# Fitting a minibinder to an arginine-rich face of the ribonuclease P protein

A surface crowded with arginines is an awkward thing to bind. Their side chains are long, mobile and well solvated, and a partner that covers them has to make up for the water they lose. On the ribonuclease P protein component from Actinomycetota, such residues surround a small nonpolar patch and an exposed strand, so a binder faces charge, shape and backbone hydrogen bonding all at once.

The target sequence was: MTIATPGPLPAPRRTAAIWRVRDRATFAALRRQGRRAHSGPLSVTWLPGPGTQPSRVAYAIGRTVGPAVVRNRIRRRLRAVVAELAGDLRPGDYLIGVAPSAAHVSFATLRSSLLAASSRVWEQQQ

The starting design was a 70-residue minibinder: SEREARRAYRQLETAAIVNPEARRYFEAFRRLLRGGISSLSEAQKRSLIRIARRLYGAYDFDDVNLDDDQ

This is the structural model for those sequences.
């Protein structure tokens, strides 16, 4: 029995700290009570949650952004951005909306846009 | 069918988070649905399904289970 050798790192990894929003009740709550803001090519709708649970993220990518291969690439890039920022995101449920210009911006711009829109919705939680 | 209309209503609700047109339609159907999905006429159910297909289908959403309260 090898319980004396836990995983290599006690701190959460970026990818391990983010779950997906999949359930109807959470999407309904996001519509009803979510706080919205935009920055650059991204919008963020946020529903505050307890800090004892991983944040959950879903993506809404308009089909006018481009063909499926382009939309899938943007989704992969956004998941990487969210994973990188996982420790900096306040707890809760997020829906990230994506405008057509997202296909043409750098990873750094996606990252700064996500943080900016998120900061704006967090400031409204009082 | 009622199942299809119920799913369409939830799709429209989800689209309403990001789309102002979807939000306006969702609010209209929400008022009509005070008596439940069965209170819609067949024509209203077809309209709801058509509208949700257009407005929710305008987006790639993550794979979601919108039928979890059946």
């Amino acid at each position: 029995m090898t319980i004396a050798t836990p995983g290599p790192l006690p701190a959460p990894r970026r990818t391990a700290a983010i779950w997906r929003v999949r359930d109807r009740a959470t999407f309904a709550a996001l519509r009803r009570q979510g706080r919205r803001a935009h920055s650059g090519p991204l919008s963020v709708t946020w529903l505050p949650g307890p800090g004892t649970q991983p944040s959950r993220v879903a993506y809404a990518i308009g089909r006018t952004v481009g063909p499926a291969v382009v939309r899938n690439r943007i989704r992969r890039r956004l998941r990487a951005v969210v994973a990188e920022l996982a420790g900096d995101l306040r707890p809760g449920d997020y829906l990230i909306g994506v405008a057509p210009s997202a296909a043409h911006v750098s990873f750094a711009t996606l990252r700064s846009s996500l943080l900016a829109a998120s900061s704006r919705v967090w400031e409204q939680q009082q | 069918s009622e199942r299809e209309a119920r799913r369409a209503y939830r799709q429209l609700e989800t689209a309403a988070i990001v789309n102002p047109e979807a939000r306006r339609y969702f609010e209209a159907f929400r008022r009509l649905l005070r008596g439940g999905i069965s209170s819609l006429s067949e024509a209203q159910k077809r309209s709801l399904i058509r509208i949700a297909r257009r407005l929710y289908g305008a987006y790639d959403f993550d794979d979601v289970n919108l039928d979890d309260d059946q």

All structures and binding outcomes here came from computation, not from measurement.

In the starting model, the binder's first helix lay across target Phe27, Arg31 and Leu95, and its second helix also reached Arg31. After the third helix, a long acidic loop ran beside the target strand from Tyr59 to Gly62 and continued toward target Arg22 and Arg24. At each step, a script applied one or two edits to the parent, meaning the best design so far.

## The strand-pairing loop and the nonpolar patch

Step 1, Y59M/D62L, was predicted to bind far worse than the parent. In the binder's loop, Tyr59 had rested against target Ala60, Ile61 and Gly62. Binder Asp62 had paired its backbone with target Tyr59 and formed salt bridges to target Arg75 and Arg79. The variant could not be placed reliably on the target, leaving no new contacts to interpret. An aromatic ring and a negative charge had gone together, so neither loss could be singled out.

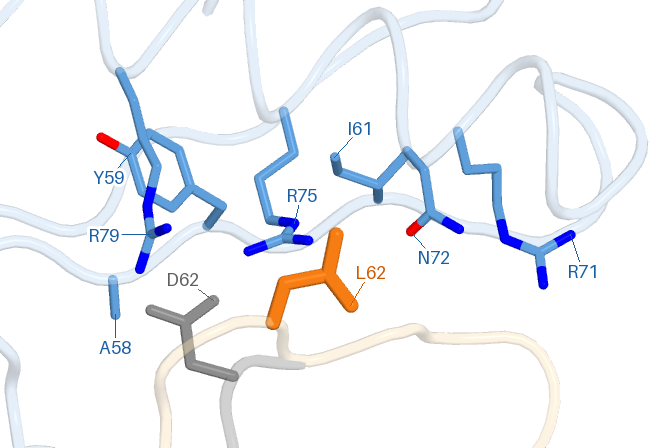
The D62L edit near target Tyr59, Arg75 and Arg79, with the old side chain in gray, the new one in orange and target residues in blue. These views use one predicted model apiece and draw its polar contacts as dashes; a bond that most other predictions lack is treated as absent in the text.

Step 2 put two tryptophans in the same loop, F61W/D63W, and was expected to reduce affinity. Binder Trp61 kept the phenylalanine's contact with target Ala60 and also reached Leu95. Binder Asp63 had only grazed target Arg22, whereas Trp63 lay against target Arg20, Val21, Ala58 and Tyr59. More contact thus did not mean a better design. Giving up an acid near arginines may have cost more than the packing returned, although the pair left that unresolved.

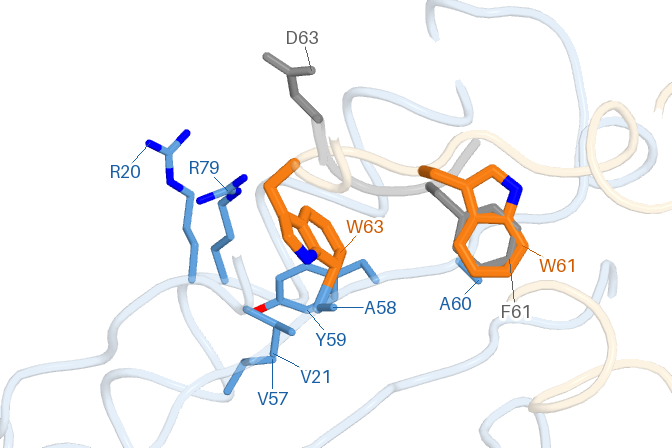
F61W/D63W beside target Arg20, Val21, Ala58, Tyr59 and Ala60.

With V18G in step 3, the design was predicted to bind much worse. Val18, on the binder's first helix, had covered target Ala60 and Leu95, and without it no dependable bound arrangement emerged. Glycine has no side chain to bury and also destabilizes helices, so either effect could have explained the loss.

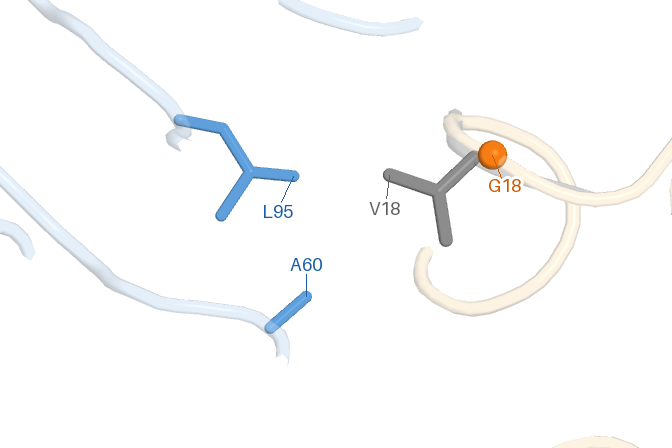
V18G laid onto the parent's pose, next to target Ala60 and Leu95.

Step 4, F61I/V64L, was expected to reduce affinity sharply. Binder Phe61 had touched target Ala60, and binder Val64 had sat against target Phe27. Both replacements were hydrophobic, yet the variant's position on the target was uncertain. Shape probably mattered at one or both loop positions, beyond simply being nonpolar.

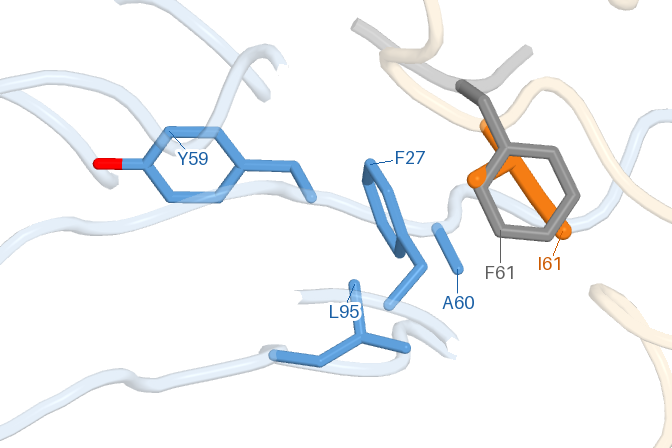
F61I among target Phe27, Tyr59, Ala60 and Leu95.

In step 5, D62W was predicted to bind about as well as the parent. Binder Trp62 preserved the backbone hydrogen bond to target Tyr59 and exchanged the salt bridges with Arg75 and Arg79 for packing against target Tyr59, Ile61, Asn72 and Arg75. Binder Asp60 also lost its bridge to Arg75. The broad ring apparently repaid about what the charge pairs had provided, so an acid was not essential here. The starting design remained the parent.

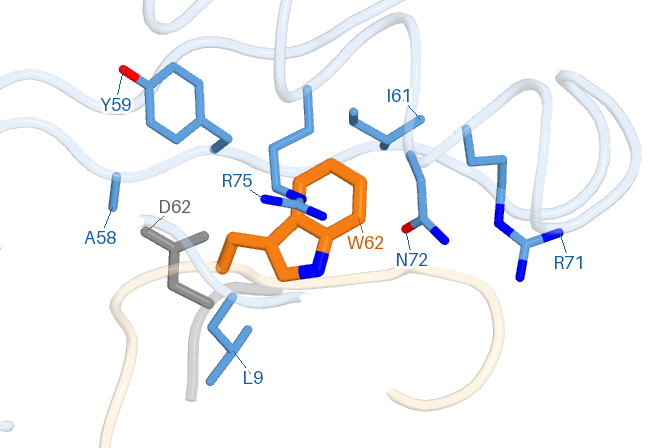
D62W with target Tyr59, Ile61, Asn72 and Arg75.

Step 6 combined S47R/F61W and was expected to enhance affinity. Position 47, on the binder's third helix, made no lasting target contact as either serine or arginine. Binder Trp61 again spanned target Ala60 and Leu95, where phenylalanine had met only Ala60. Fuller coverage of the nonpolar patch was a plausible explanation, but F61W was never tried alone and an indirect effect of Arg47 remained possible. The result also cast suspicion on D63W in step 2. Both S47R and F61W were carried forward.

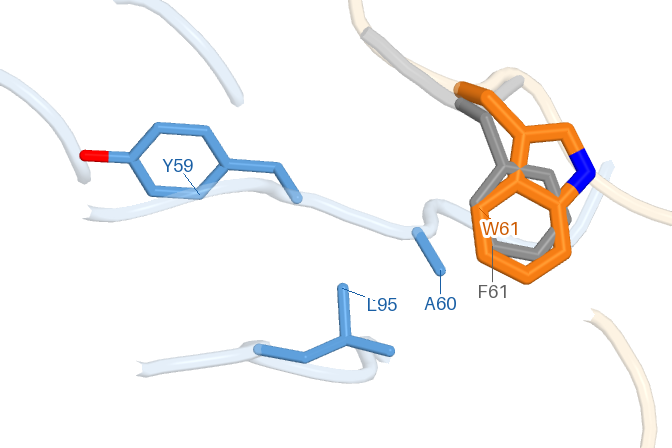
F61W against target Tyr59, Ala60 and Leu95.

## The arginine rim

The R30E/D62E variant of step 7 was predicted to bind better and became the parent. On the binder's second helix, Arg30 had brushed target Arg31, a like charge. Glu30 formed a salt bridge with it instead, while binder Glu27 lost its own bridge to that arginine. In the loop, Glu62 kept the bridges to target Arg75 and Arg79 and added packing along Arg75, though the backbone bond to target Tyr59 disappeared. The charge reversal and the longer acid both made chemical sense, but their shares could not be separated.

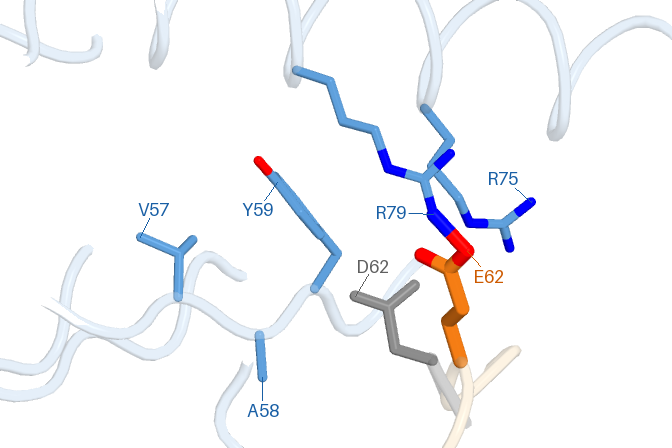
D62E near target Tyr59, Arg75 and Arg79.

Step 8, D68S, left predicted affinity essentially unchanged. Near the binder's C terminus, Asp68 had made only glancing contact with target Arg24. Ser68 formed a hydrogen bond between its backbone and that of Arg24, but binder Leu66 stopped packing against the same arginine. The gain and loss may have cancelled, and the edit was not kept.

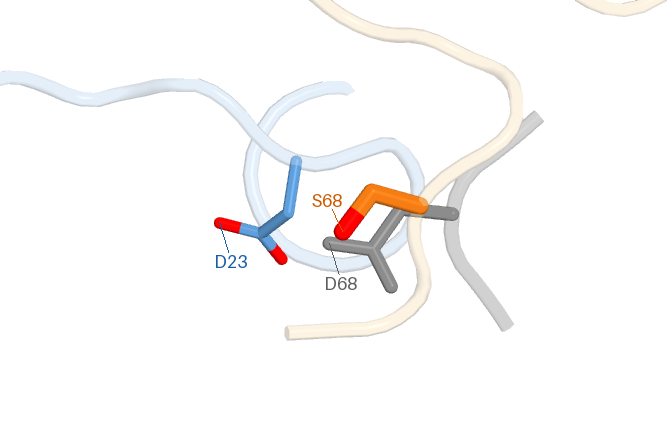
D68S beside target Asp23.

For step 9, A58Y/D63Y, the prediction was much worse binding. Binder Ala58, at the end of the third helix, had made a backbone hydrogen bond with target Arg63. Tyr58 replaced this with packing on target Gly62, Arg63 and Thr64, plus hydrogen bonding to Thr64. Binder Asp63, which in this parent bridged to target Arg20 and leaned on Arg22, became a tyrosine that scarcely reached Arg20. The new contacts seemingly could not replace the lost backbone bond, the lost charge pair, or both.

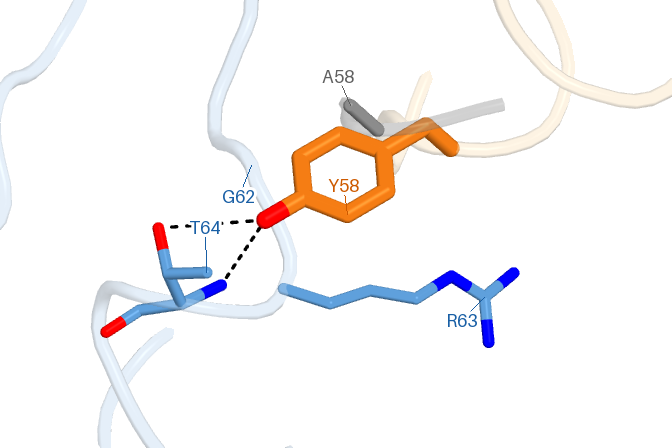
A58Y alongside target Gly62, Arg63 and Thr64.

Step 10 shortened an acid on the first helix, E13D, and was expected to reduce affinity greatly. Binder Glu13 had packed against target Ala28 and Arg31 while forming a salt bridge with the latter. Asp13 retained the bridge and the Ala28 contact but no longer packed on Arg31, and binder Glu30 lost its bridge too. Glutamate's extra methylene may have held the arginine where both acids could reach it. Conserving charge was not enough.

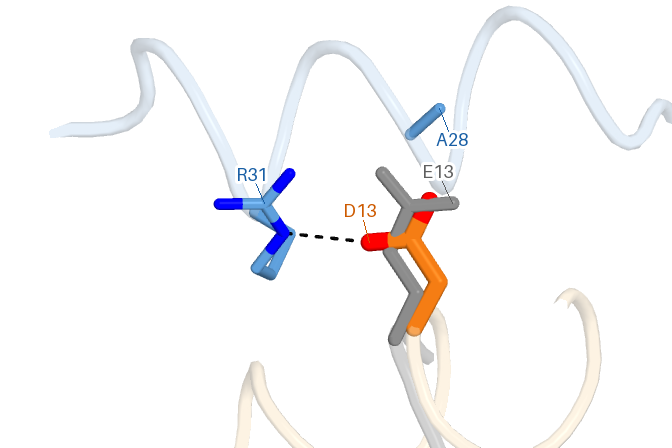
E13D facing target Ala28 and Arg31.

Step 11, E13D/D60E, was also predicted to bind far worse than the parent. Besides disturbing the Arg31 site again, it lengthened binder Asp60, which had paired its backbone with target Ile61 and bridged to target Arg63, Arg71 and Arg75. No trustworthy complex resulted. That hinted at an added cost from D60E, but E13D had already caused a large predicted loss alone, so the evidence on position 60 was weak.

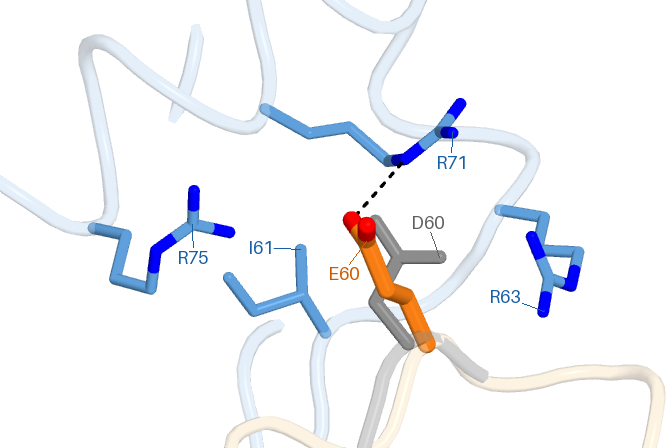
D60E amid target Ile61, Arg63, Arg71 and Arg75.

## The tail and the edges of the interface

V64S, in step 12, was expected to reduce affinity. Binder Val64 had packed against target Phe27, whereas Ser64 found no steady partner. Binder Leu66 shifted from target Arg24 to Phe27, binder Asn65 lost its backbone bond to target Arg22, and binder Asp60 lost its bridge to target Arg63. The valine appeared to anchor the surrounding loop in a way that a small polar residue could not.

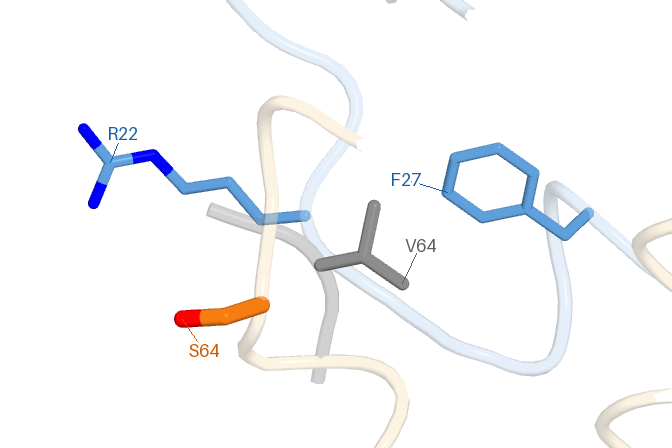
V64S near target Arg22 and Phe27.

Step 13 introduced D68F, which was predicted to bind worse. Old and new side chains alike only skimmed target Arg24, so the contacts did not explain the result. Since serine had been tolerated there, lost charge alone was an unlikely cause. An exposed hydrophobic ring may have been the problem.

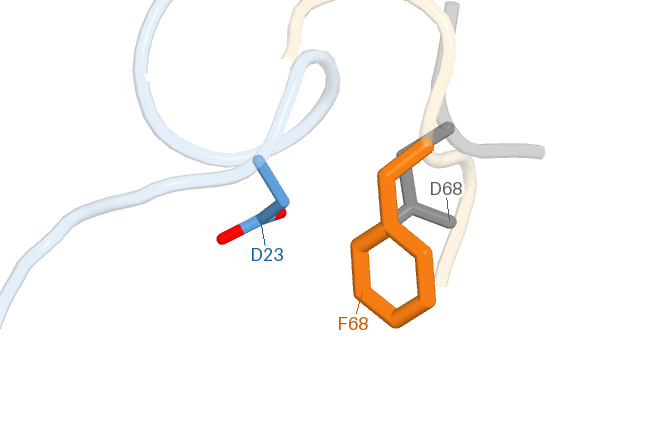
D68F next to target Asp23.

In step 14, F26Y/A58L was expected to reduce affinity. Both binder positions kept their contacts, with Tyr26 on target Arg31 and the Leu58 backbone bonded to target Arg63. However, the salt bridges from binder Glu30 to Arg31 and from binder Asp60 to Arg63 were lost. Added bulk beside these arginines may have displaced them from their acidic partners, though neither edit was tested alone.

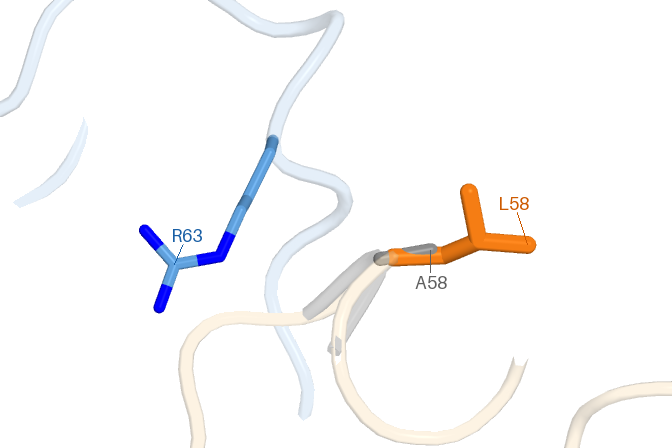
A58L beside target Arg63.

Step 15, Y59S/L66E, gave a design predicted to bind far worse. Binder Tyr59 had lain along target Ala60, Ile61 and Gly62, and binder Leu66 against target Arg24. With both made polar, the binder had no well-defined place on the target, despite its extra negative charge. As in step 1, replacing the tyrosine accompanied a large predicted loss, but a second edit again prevented a firm assignment.

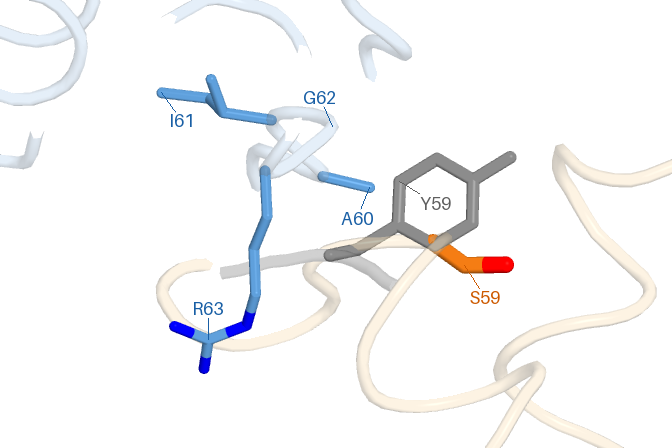
Y59S laid onto the parent's pose, with target Ala60, Ile61, Gly62 and Arg63.

## The first helix against target Phe27 and Arg24

A steep reduction in affinity was expected from I17Q/V64I in step 16. Binder Ile17 had nestled among target Phe27, Leu30, Arg31, Thr45 and Leu95, with binder Val64 also touching Phe27. The variant yielded no reliable binding geometry. Burying a polar amide in such nonpolar surroundings is generally costly, but the larger residue at position 64 could have contributed as well.

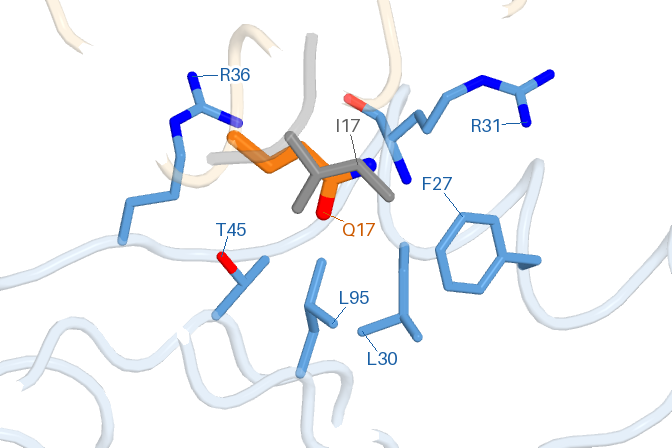
I17Q surrounded by target Phe27, Leu30, Arg31, Thr45 and Leu95.

Step 17, T14L/L66Y, was predicted to bind worse. Binder Leu14 met target Phe27 just as threonine had, while binder Tyr66 gave up the leucine's packing on target Arg24 and hardly touched Arg22. Binder Asp63 gained a bridge to target Arg79, but the bridge from binder Asp60 to target Arg63 and the backbone bond from binder Asn65 to target Arg22 both vanished. The loop seemed to have settled less favorably, through either edit or both.

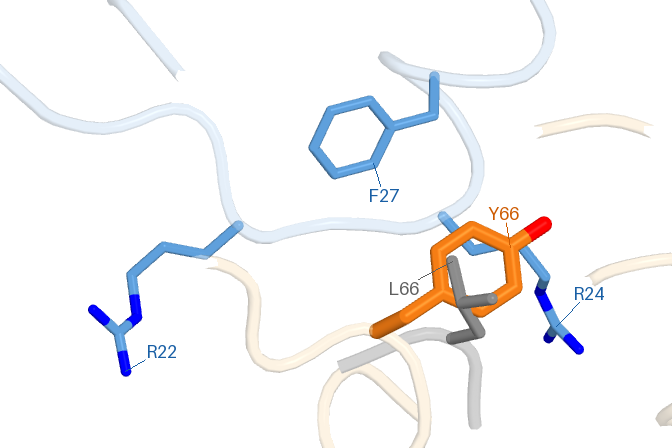
L66Y near target Arg22, Arg24 and Phe27.

Step 18, R10N, was expected to enhance affinity. Binder Arg10 had packed against target Arg24, placing positive charges close together. Asn10 kept the packing without the charge. In the tail, binder Asn65 gained a backbone hydrogen bond with Arg24, and binder Leu66 added contact with target Phe27. Relieving the repulsion probably let the helix and tail close around Arg24 more comfortably. The edit was kept.

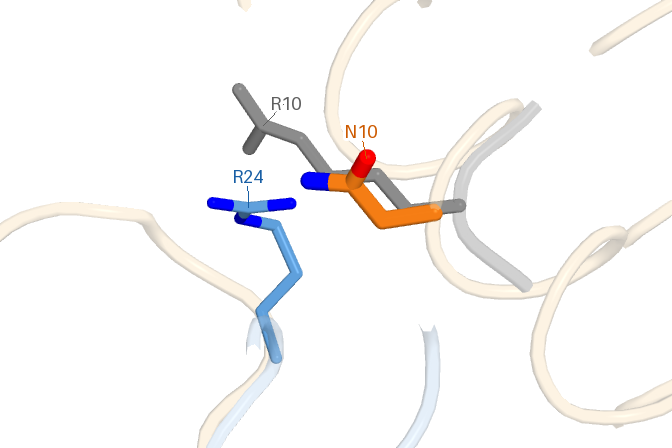
R10N opposite target Arg24.

## The interface as a whole

The best design carried R10N/R30E/S47R/F61W/D62E. It was predicted to bind far better than the start, and its interface was modelled with confidence.

Its sequence was: SEREARRAYNQLETAAIVNPEARRYFEAFERLLRGGISSLSEAQKRRLIRIARRLYGAYDWEDVNLDDDQ

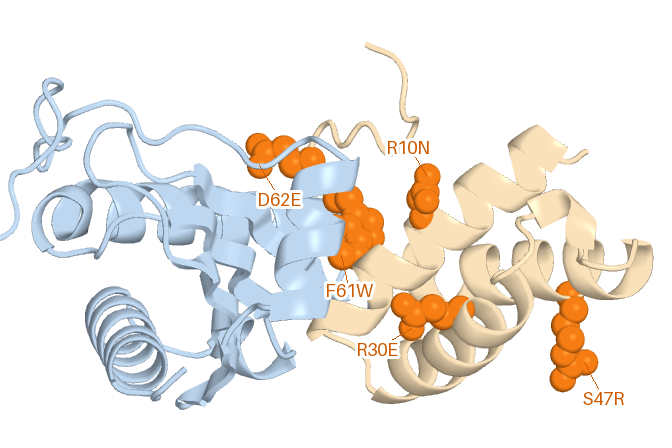
The whole final complex, with the target in pale blue, the binder in pale orange and the side chains that differ from the start as orange spheres.

The predictions favored a closely fitted nonpolar center over target Phe27, Ala60 and Leu95. On the binder, that meant Ile17 and Val18 from the first helix, with aromatic Tyr59, large Trp61 and compact Val64 from the loop, and Leu66 alongside. Single edits supported Val18 and Val64 directly, while the case for the others rested on contacts and paired edits.

Around that center, the predictions favored acids with the reach to meet particular arginines. Binder Glu13 and Glu30 engaged target Arg31, binder Asp60 sat among target Arg63, Arg71 and Arg75, and binder Asp63 met target Arg20. Binder Glu62 bridged to target Arg20 and Arg79 in the final model, although that position had also tolerated tryptophan. Next to target Arg24, neutral asparagine was preferred to arginine at binder position 10. Backbone hydrogen bonds from binder Ala58, Asp60 and Asn65 completed the fit.

The things to avoid, by these predictions, were a positive charge facing a target arginine, a shorter acid at binder position 13, and glycine or polar residues in the nonpolar center. Variants with bulkier residues at binder positions 58, 63 or 68 also fared worse, even when they added contacts.